User: The target is the Tat pathway signal protein from Alphaproteobacteria.

Target sequence: MSVAAVVALLLPQAVRAQDAPSLTLELNKLEPVAAANGAGPGCRAYLVANDPEGGPKLDALRLDLVLFGTDGVIARRIALDVGPVSPGRTQVRPFELRDVACDSLGQILVNDALICKAGGADQTDCLDRVKTTSRVSTKLVR

Starting antibody Fv, each chain numbered sequentially: VH: EVQLVESGAEVKKPGSSVKVSCKASGGDFRNSVFTWVRQAPGQGLEWVGGFDVIFGTANYAQKFQGRVTITADESTSTAYMELTSLTSEDTAVYYCARSDGQEPFLLDPWGQGTLVTVSS VL: DIQLTQSPSSLSASVGDRVTITCQASQDIIFLLNWYQQKPGKAPNLLIYDTSNLQTGVPSRFRGSGSGTDFTFTISSLQPEDIATYYCQQTRNKRFTFGQGTRLEIK

Modelled complex:
Amino acid sequence: MSVAAVVALLLPQAVRAQDAPSLTLELNKLEPVAAANGAGPGCRAYLVANDPEGGPKLDALRLDLVLFGTDGVIARRIALDVGPVSPGRTQVRPFELRDVACDSLGQILVNDALICKAGGADQTDCLDRVKTTSRVSTKLVR
Amino acid sequence: EVQLVESGAEVKKPGSSVKVSCKASGGDFRNSVFTWVRQAPGQGLEWVGGFDVIFGTANYAQKFQGRVTITADESTSTAYMELTSLTSEDTAVYYCARSDGQEPFLLDPWGQGTLVTVSS
Amino acid sequence: DIQLTQSPSSLSASVGDRVTITCQASQDIIFLLNWYQQKPGKAPNLLIYDTSNLQTGVPSRFRGSGSGTDFTFTISSLQPEDIATYYCQQTRNKRFTFGQGTRLEIK
């Protein structure tokens, strides 16, 4: 008794990350820091991390940020600790730029995730699911 | 000024392990990233991995994943690289380098290098 | 991983010559490229970071330029102490990679 087996050839398919963002990073505010004690004017930036869709908790997130002036020249490069990001929670991360005027900043690039952990394990795709926005004229891009 | 002194040269048999140390003096050990780069005889520089001391987190080149462990001991200001399952292809000088935690992309200074020879 | 290809693999030049070395990345790395010098028997030493910034204590005869995928390292007037192998390194992502190196000799 012969049963014809249908052999389905499964073509290899590229596995793509899901397109739905699980984390929003917002450049919320740039605050001038007055020149004082011989230092030039500075800028305090406020980065807001929010997970409105309740993705898995990020135990640690550290970003490589490249800051460009309005002239397109790199003004500063910073490794920023965003810290843990809990589902449904909004976190504000200020950081200061000494001797950089706020109105001289044209763009902030989220270049890489230097550290990204969830459930105690390193993650390789953290930036793939990050949406960036800005409430100021300075752009925040990925 | 930060200075890095590595452990002495080692001769190992295939299949064994080596642990190279890198003692730092000066600077802020806690606010550091330690990077390991190796160089086989007559060859170029090959990144092995790095370790962020504050976060206790390592990052490794794909080819060493599963065979390398990079750690640091804050109490002795010493970084370590352990490489297991050695083959003759692992014969190289192993350098450590330090970066400030805020500028982990800049490898300066470097240790003097540790020659690891793997032979039968 | 991002691959870096240096050209030439080796060169000889006379003292006082202008020396040029190139580094080509397999994908866009913006400006995130460093240059290292390794003298014979010594550890590498950082010369230039983020394309064109000289590290403290580095002589002004060393210069870097470029963007995107194409980068250039120049020594304006070669000195005898510049005998070394030079490496580019990308830092666009945390999995750093190095170029294969360029060996520079004095004729």

Expert: All the structures and binding effects discussed here are computed, not measured.

User: What does light I30L/D50N do in the first round?

Expert: Predicted binding stays about the same. Light Leu30, like the isoleucine, only grazes target Leu109 and Asn111. Light Asn50 replaces a salt bridge to target Arg77 with a hydrogen bond, so that charge seems dispensable in this pose. The starting design remains the current lead.

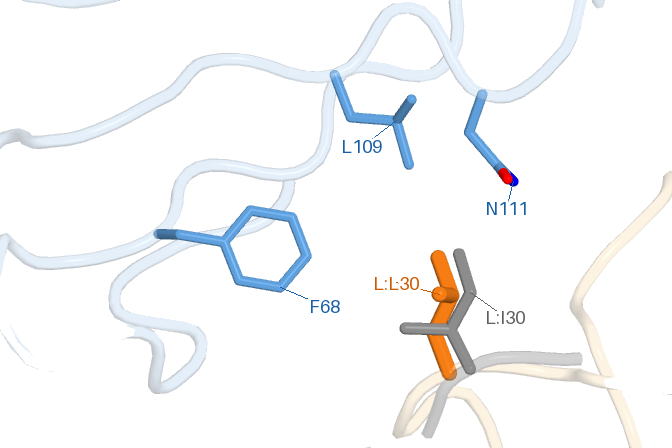
Light I30L near target Phe68, Leu109 and Asn111, with the old side chain gray, the new one orange and target residues blue. These views use one predicted model apiece and draw its polar contacts as dashes; the text follows the consensus of the predictions, so the two can differ.

User: And heavy P104A with light F31L?

Expert: Again there is no real change in predicted binding. Heavy Ala104 loses the proline's contact with target Ala79, while light Leu31 still rests against target Ile74, which light Asp50 now touches too. Neither swap is kept.

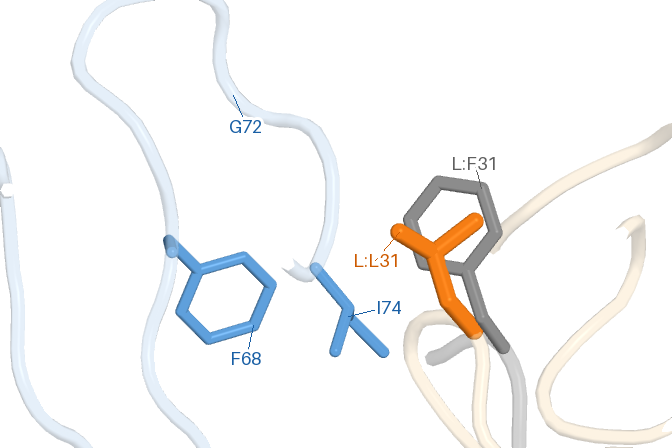
Light F31L beside target Phe68, Gly72 and Ile74.

User: How about heavy F55L with light R92N?

Expert: This pair is predicted to bind far worse. In the current lead, heavy Phe55 lies against target Arg62, Asp81 and Ile115, and light Arg92 hydrogen-bonds to target Asn111. The variant has no reliable modelled pose, so its contacts cannot say which swap is responsible.

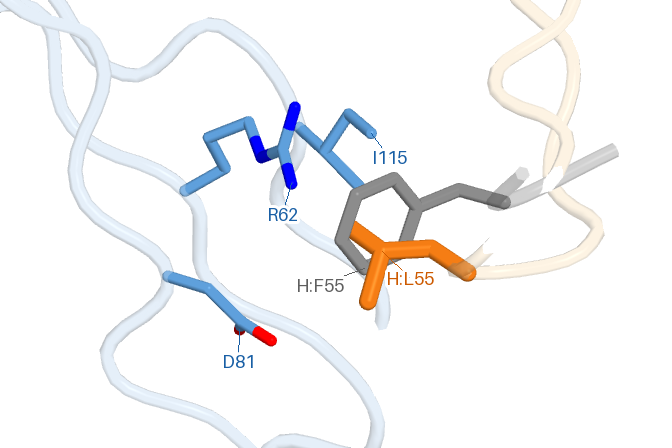
Heavy F55L with target Arg62, Asp81 and Ile115.

User: What happens with heavy D52E and light D50N?

Expert: The prediction is essentially unchanged, and the current lead stands. Heavy Glu52 preserves the salt bridge to target Arg62 and the contact with Ile115, suggesting that either acid fits. Light Asn50 hardly reaches target Arg77, and heavy Thr57 loses its hydrogen bond to target Lys117.

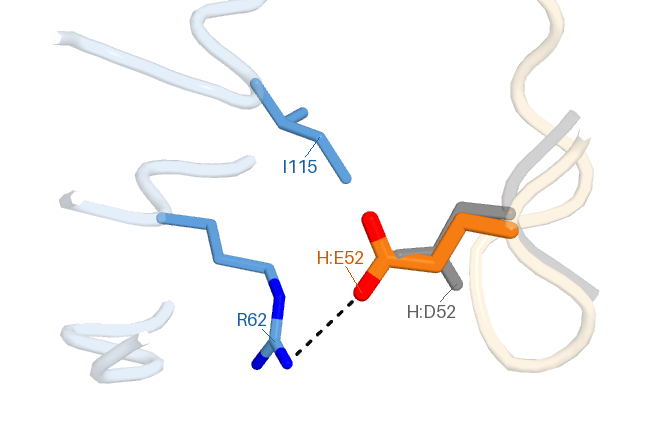
Heavy D52E next to target Arg62 and Ile115.

User: And heavy G56D with light T91I?

Expert: They are predicted to bind about as well, and are left behind. Heavy Asp56 makes no lasting contact. In CDR-L3, light Ile91 lacks the threonine's hydroxyl but still hydrogen-bonds to target Arg77 through its backbone. Elsewhere, light Asp50 loses its salt bridge while heavy Glu103 gains one to target Arg98.

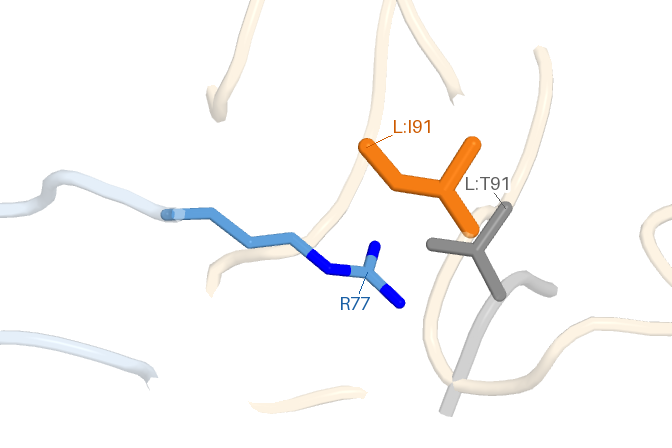
Light T91I beside target Arg77.

User: What about heavy Q102M with light L32F?

Expert: This design is predicted to bind far better and becomes the current lead. In CDR-H3, heavy Gln102 only skimmed the target; Met102 packs against target Phe95 and forms a backbone-to-backbone hydrogen bond with Ala79, on a strand. Light Phe32 keeps the leucine's contact with target Arg77 but not Val66.

The pose also shifts, giving heavy Glu103 salt bridges to target Arg76 and Arg98. A nonpolar side chain plausibly suits Phe95, but the two swaps share the credit.

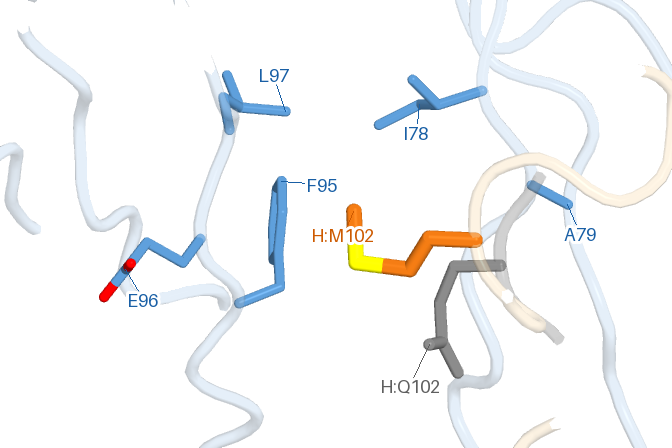
Heavy Q102M near target Ile78, Ala79 and Phe95, with the old binder laid onto the new pose.

User: What follows from heavy E103D with light F31I?

Expert: Predicted binding is far worse, so both are dropped. The pose moves, and heavy Asp103, a carbon shorter, loses the bridges to target Arg76 and Arg98. Light Phe31 spanned target Val66, Ile74, Arg76 and Arg77, whereas Ile31 meets only Ile74. Lost reach at either position could be the cause.

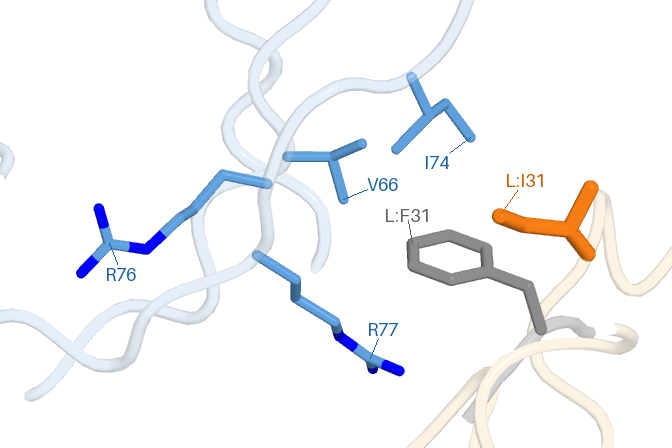
Light F31I with target Val66, Ile74, Arg76 and Arg77.

User: How does heavy F105Y with light Y49P fare?

Expert: It is predicted to bind worse than the current lead. Heavy Tyr105 stays against target Arg77 and adds a hydrogen bond to Asp64, but leaves Leu114. In the framework, light Pro49 gives up the tyrosine's contact with target Arg76, and light Gln55 loses its hydrogen bond to target Arg98. The new bond apparently cannot offset these losses.

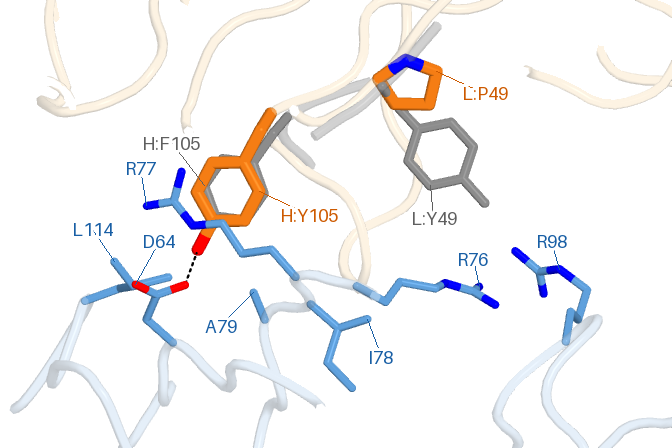
Heavy F105Y and light Y49P among target Asp64, Arg76, Arg77, Arg98 and Leu114.

User: And light F31Q/K94L?

Expert: Binding is expected to be much the same, and neither is carried forward. Light Gln31 retains only target Ile74 of the ring's partners, and heavy Glu103 loses target Arg98. Light Leu94, however, settles against target Leu114, which the lysine merely brushed. That nonpolar contact may compensate.

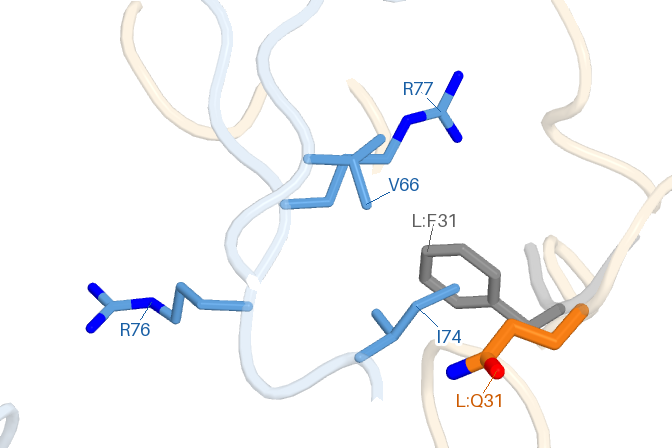
Light F31Q near target Val66, Ile74, Arg76 and Arg77.

User: What about heavy G101V with light F96W?

Expert: The pair is predicted to bind better, making it the current lead. The contacts do not explain why. Heavy Val101 only grazes target Arg62, Ala79 and Asp81, and light position 96 has no steady target contact before or after. Bulkier residues might brace the binder's loops, but that is conjecture.

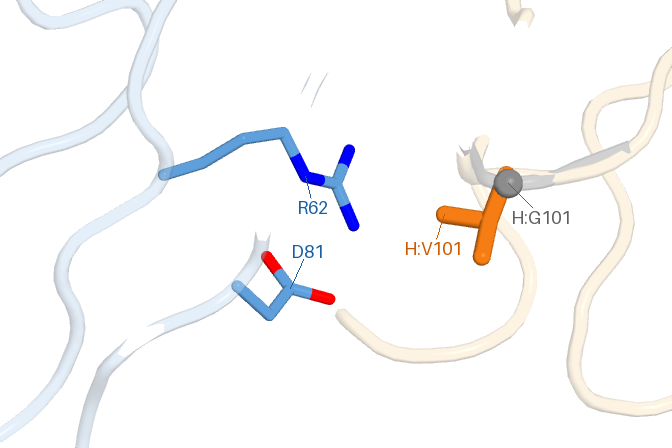
Heavy G101V beside target Arg62 and Asp81.

User: What does heavy F105Y do alongside light D50N?

Expert: Together they are predicted to bind far worse and are discarded. Heavy Tyr105 again bonds to target Asp64 and rests on Arg77. Light Asp50 lay against target Arg76 and Arg77 and hydrogen-bonded to the Arg77 backbone; Asn50 scarcely makes contact. Light Phe31 and Tyr49 also leave target Arg76.

Asparagine was tolerated earlier, so the acid may matter more in the shifted pose. Alternatively, the tyrosine, shared with round eight, may be responsible.

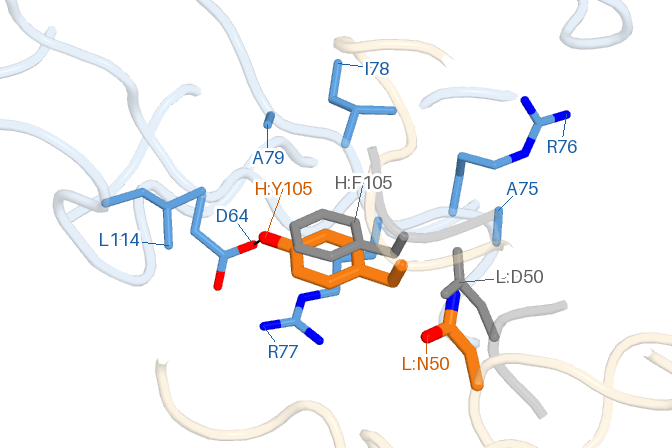
Heavy F105Y and light D50N around target Asp64, Arg76 and Arg77.

User: And heavy P104M with light D50E?

Expert: Predicted binding improves, and this becomes the current lead. In CDR-L2, light Glu50 keeps the hold on target Arg77 and forms a salt bridge with Arg76, probably through its extra length. Heavy Met104 touches target Ala79 as the proline did. Heavy Met102 also gains target Ile78, and light Tyr49 gains target Arg98. Neither swap can be credited alone.

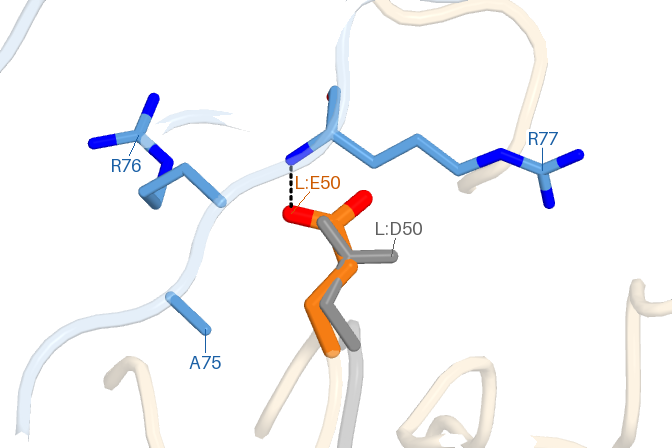
Light D50E with target Ala75, Arg76 and Arg77.

User: How about heavy D52L with light R92L?

Expert: That combination is predicted to bind far worse and is not kept. Heavy Leu52 touches target Arg62 but cannot form the aspartate's salt bridge. Light position 92 is at the fringe of target Arg77 either way. The lost charge is the likelier cause, although round three's large drop also involved replacing light Arg92.

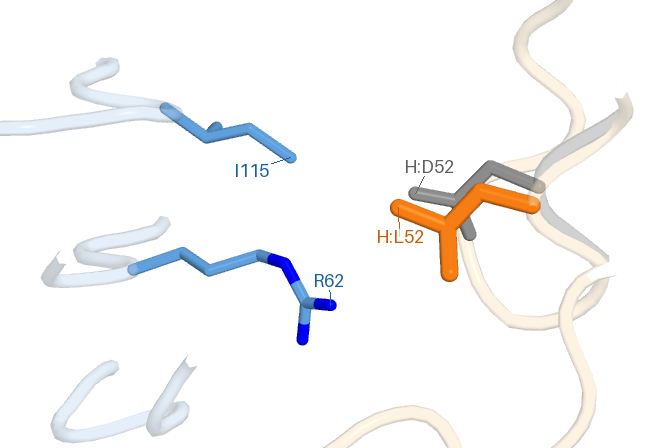
Heavy D52L beside target Arg62 and Ile115.

User: What comes of heavy F105W with light F32L?

Expert: The prediction holds level, so the current lead stays. Heavy Trp105 spreads from target Arg77 onto Ile78, Ala79 and Leu114. Light Leu32 keeps target Arg77 but loses Val66, and light Glu50 loses its salt bridge to target Arg76. Gains and losses may cancel.

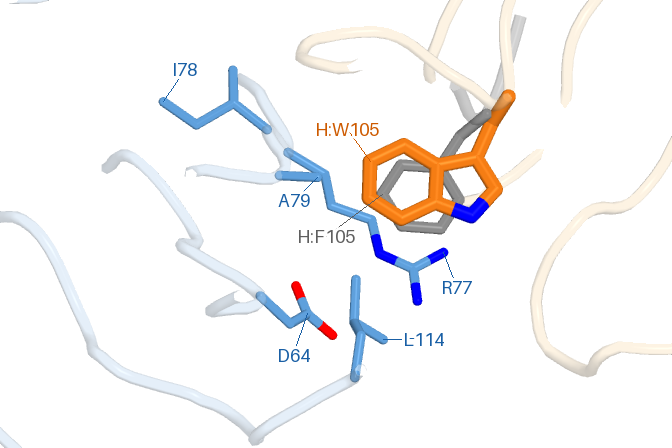
Heavy F105W among target Arg77, Ile78, Ala79 and Leu114.

User: And heavy F105L with light F31Q?

Expert: With these, the antibody is predicted to bind far worse than the current lead. Heavy Leu105 still meets target Arg77. Light Gln31 trades target Val66, Ala75 and Arg76 for Ile74, while heavy Glu103 and light Tyr49 both lose target Arg98. Gln31 was tolerated beside light Leu94, so either that partner compensated or losing the heavy-chain ring is costly.

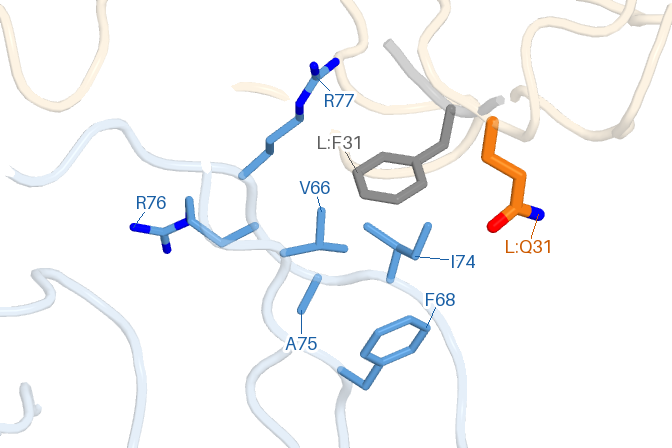
Light F31Q near target Val66, Ile74, Ala75 and Arg76.

User: What about heavy V101I/M104E?

Expert: It is predicted to bind worse, so neither is adopted. Heavy Ile101 now presses against target Arg62, and heavy Glu104 forms a salt bridge to it while still touching target Ala79. These added contacts do not explain the decline. Another acid near heavy Asp52 and target Asp81 might bring repulsion or be costly to strip of water.

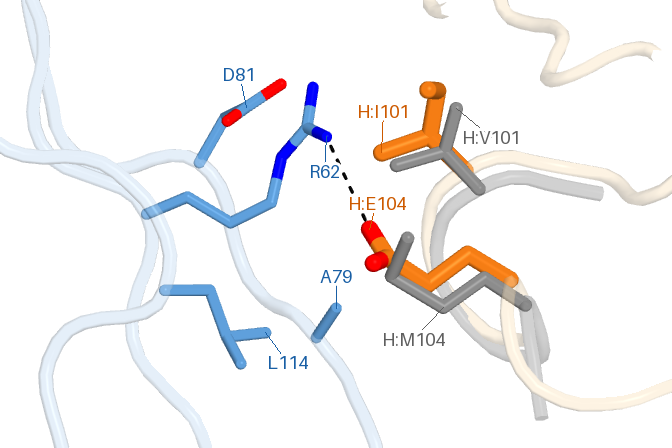
Heavy V101I and M104E near target Arg62, Ala79 and Asp81.

User: Which design comes out best overall?

Expert: The one from round twelve, carrying heavy G101V/Q102M/P104M and light L32F/D50E/F96W. It is predicted to bind far better than the start, with a confidently modelled interface.

Final sequence: VH: EVQLVESGAEVKKPGSSVKVSCKASGGDFRNSVFTWVRQAPGQGLEWVGGFDVIFGTANYAQKFQGRVTITADESTSTAYMELTSLTSEDTAVYYCARSDVMEMFLLDPWGQGTLVTVSS VL: DIQLTQSPSSLSASVGDRVTITCQASQDIIFFLNWYQQKPGKAPNLLIYETSNLQTGVPSRFRGSGSGTDFTFTISSLQPEDIATYYCQQTRNKRWTFGQGTRLEIK

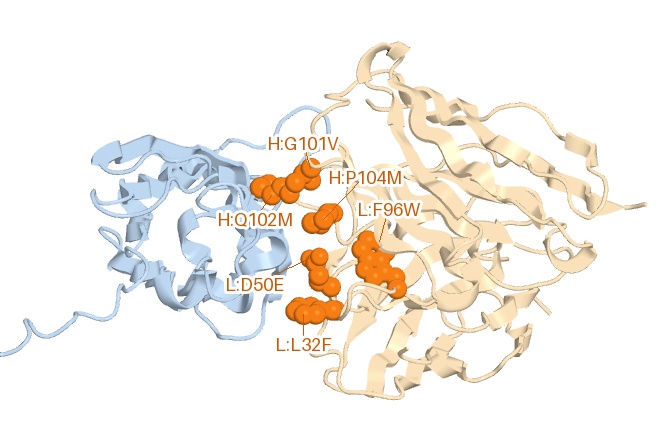
The whole final complex, with the target pale blue, the binder pale orange and side chains that differ from the start as orange spheres.

User: So what does this target want from a binder?

Expert: The predictions favor acids that can reach its arginines: aspartate or glutamate at heavy 52 for target Arg62, glutamate at heavy 103 for target Arg76 and Arg98, and glutamate at light 50 for target Arg76.

They also favor aromatic rings along those arginines, with heavy Phe55 at target Arg62, light Phe31 and Tyr49 at target Arg76, and heavy Phe105 and light Phe32 at target Arg77. Tryptophan at heavy 105 with leucine at light 32 does about as well. Heavy Met102 supplies nonpolar packing against target Ile78 and Phe95, plus a backbone bond to Ala79.

Because swaps come in pairs, the cautions are inferences. The predictions argue against removing the charge at heavy 52 or, in the final pose, light 50, and against shortening heavy Glu103. They also disfavor tyrosine or leucine at heavy 105, glutamate at heavy 104, and losing the rings at heavy 55 or light 49. An extra hydrogen bond or salt bridge does not by itself ensure better predicted binding.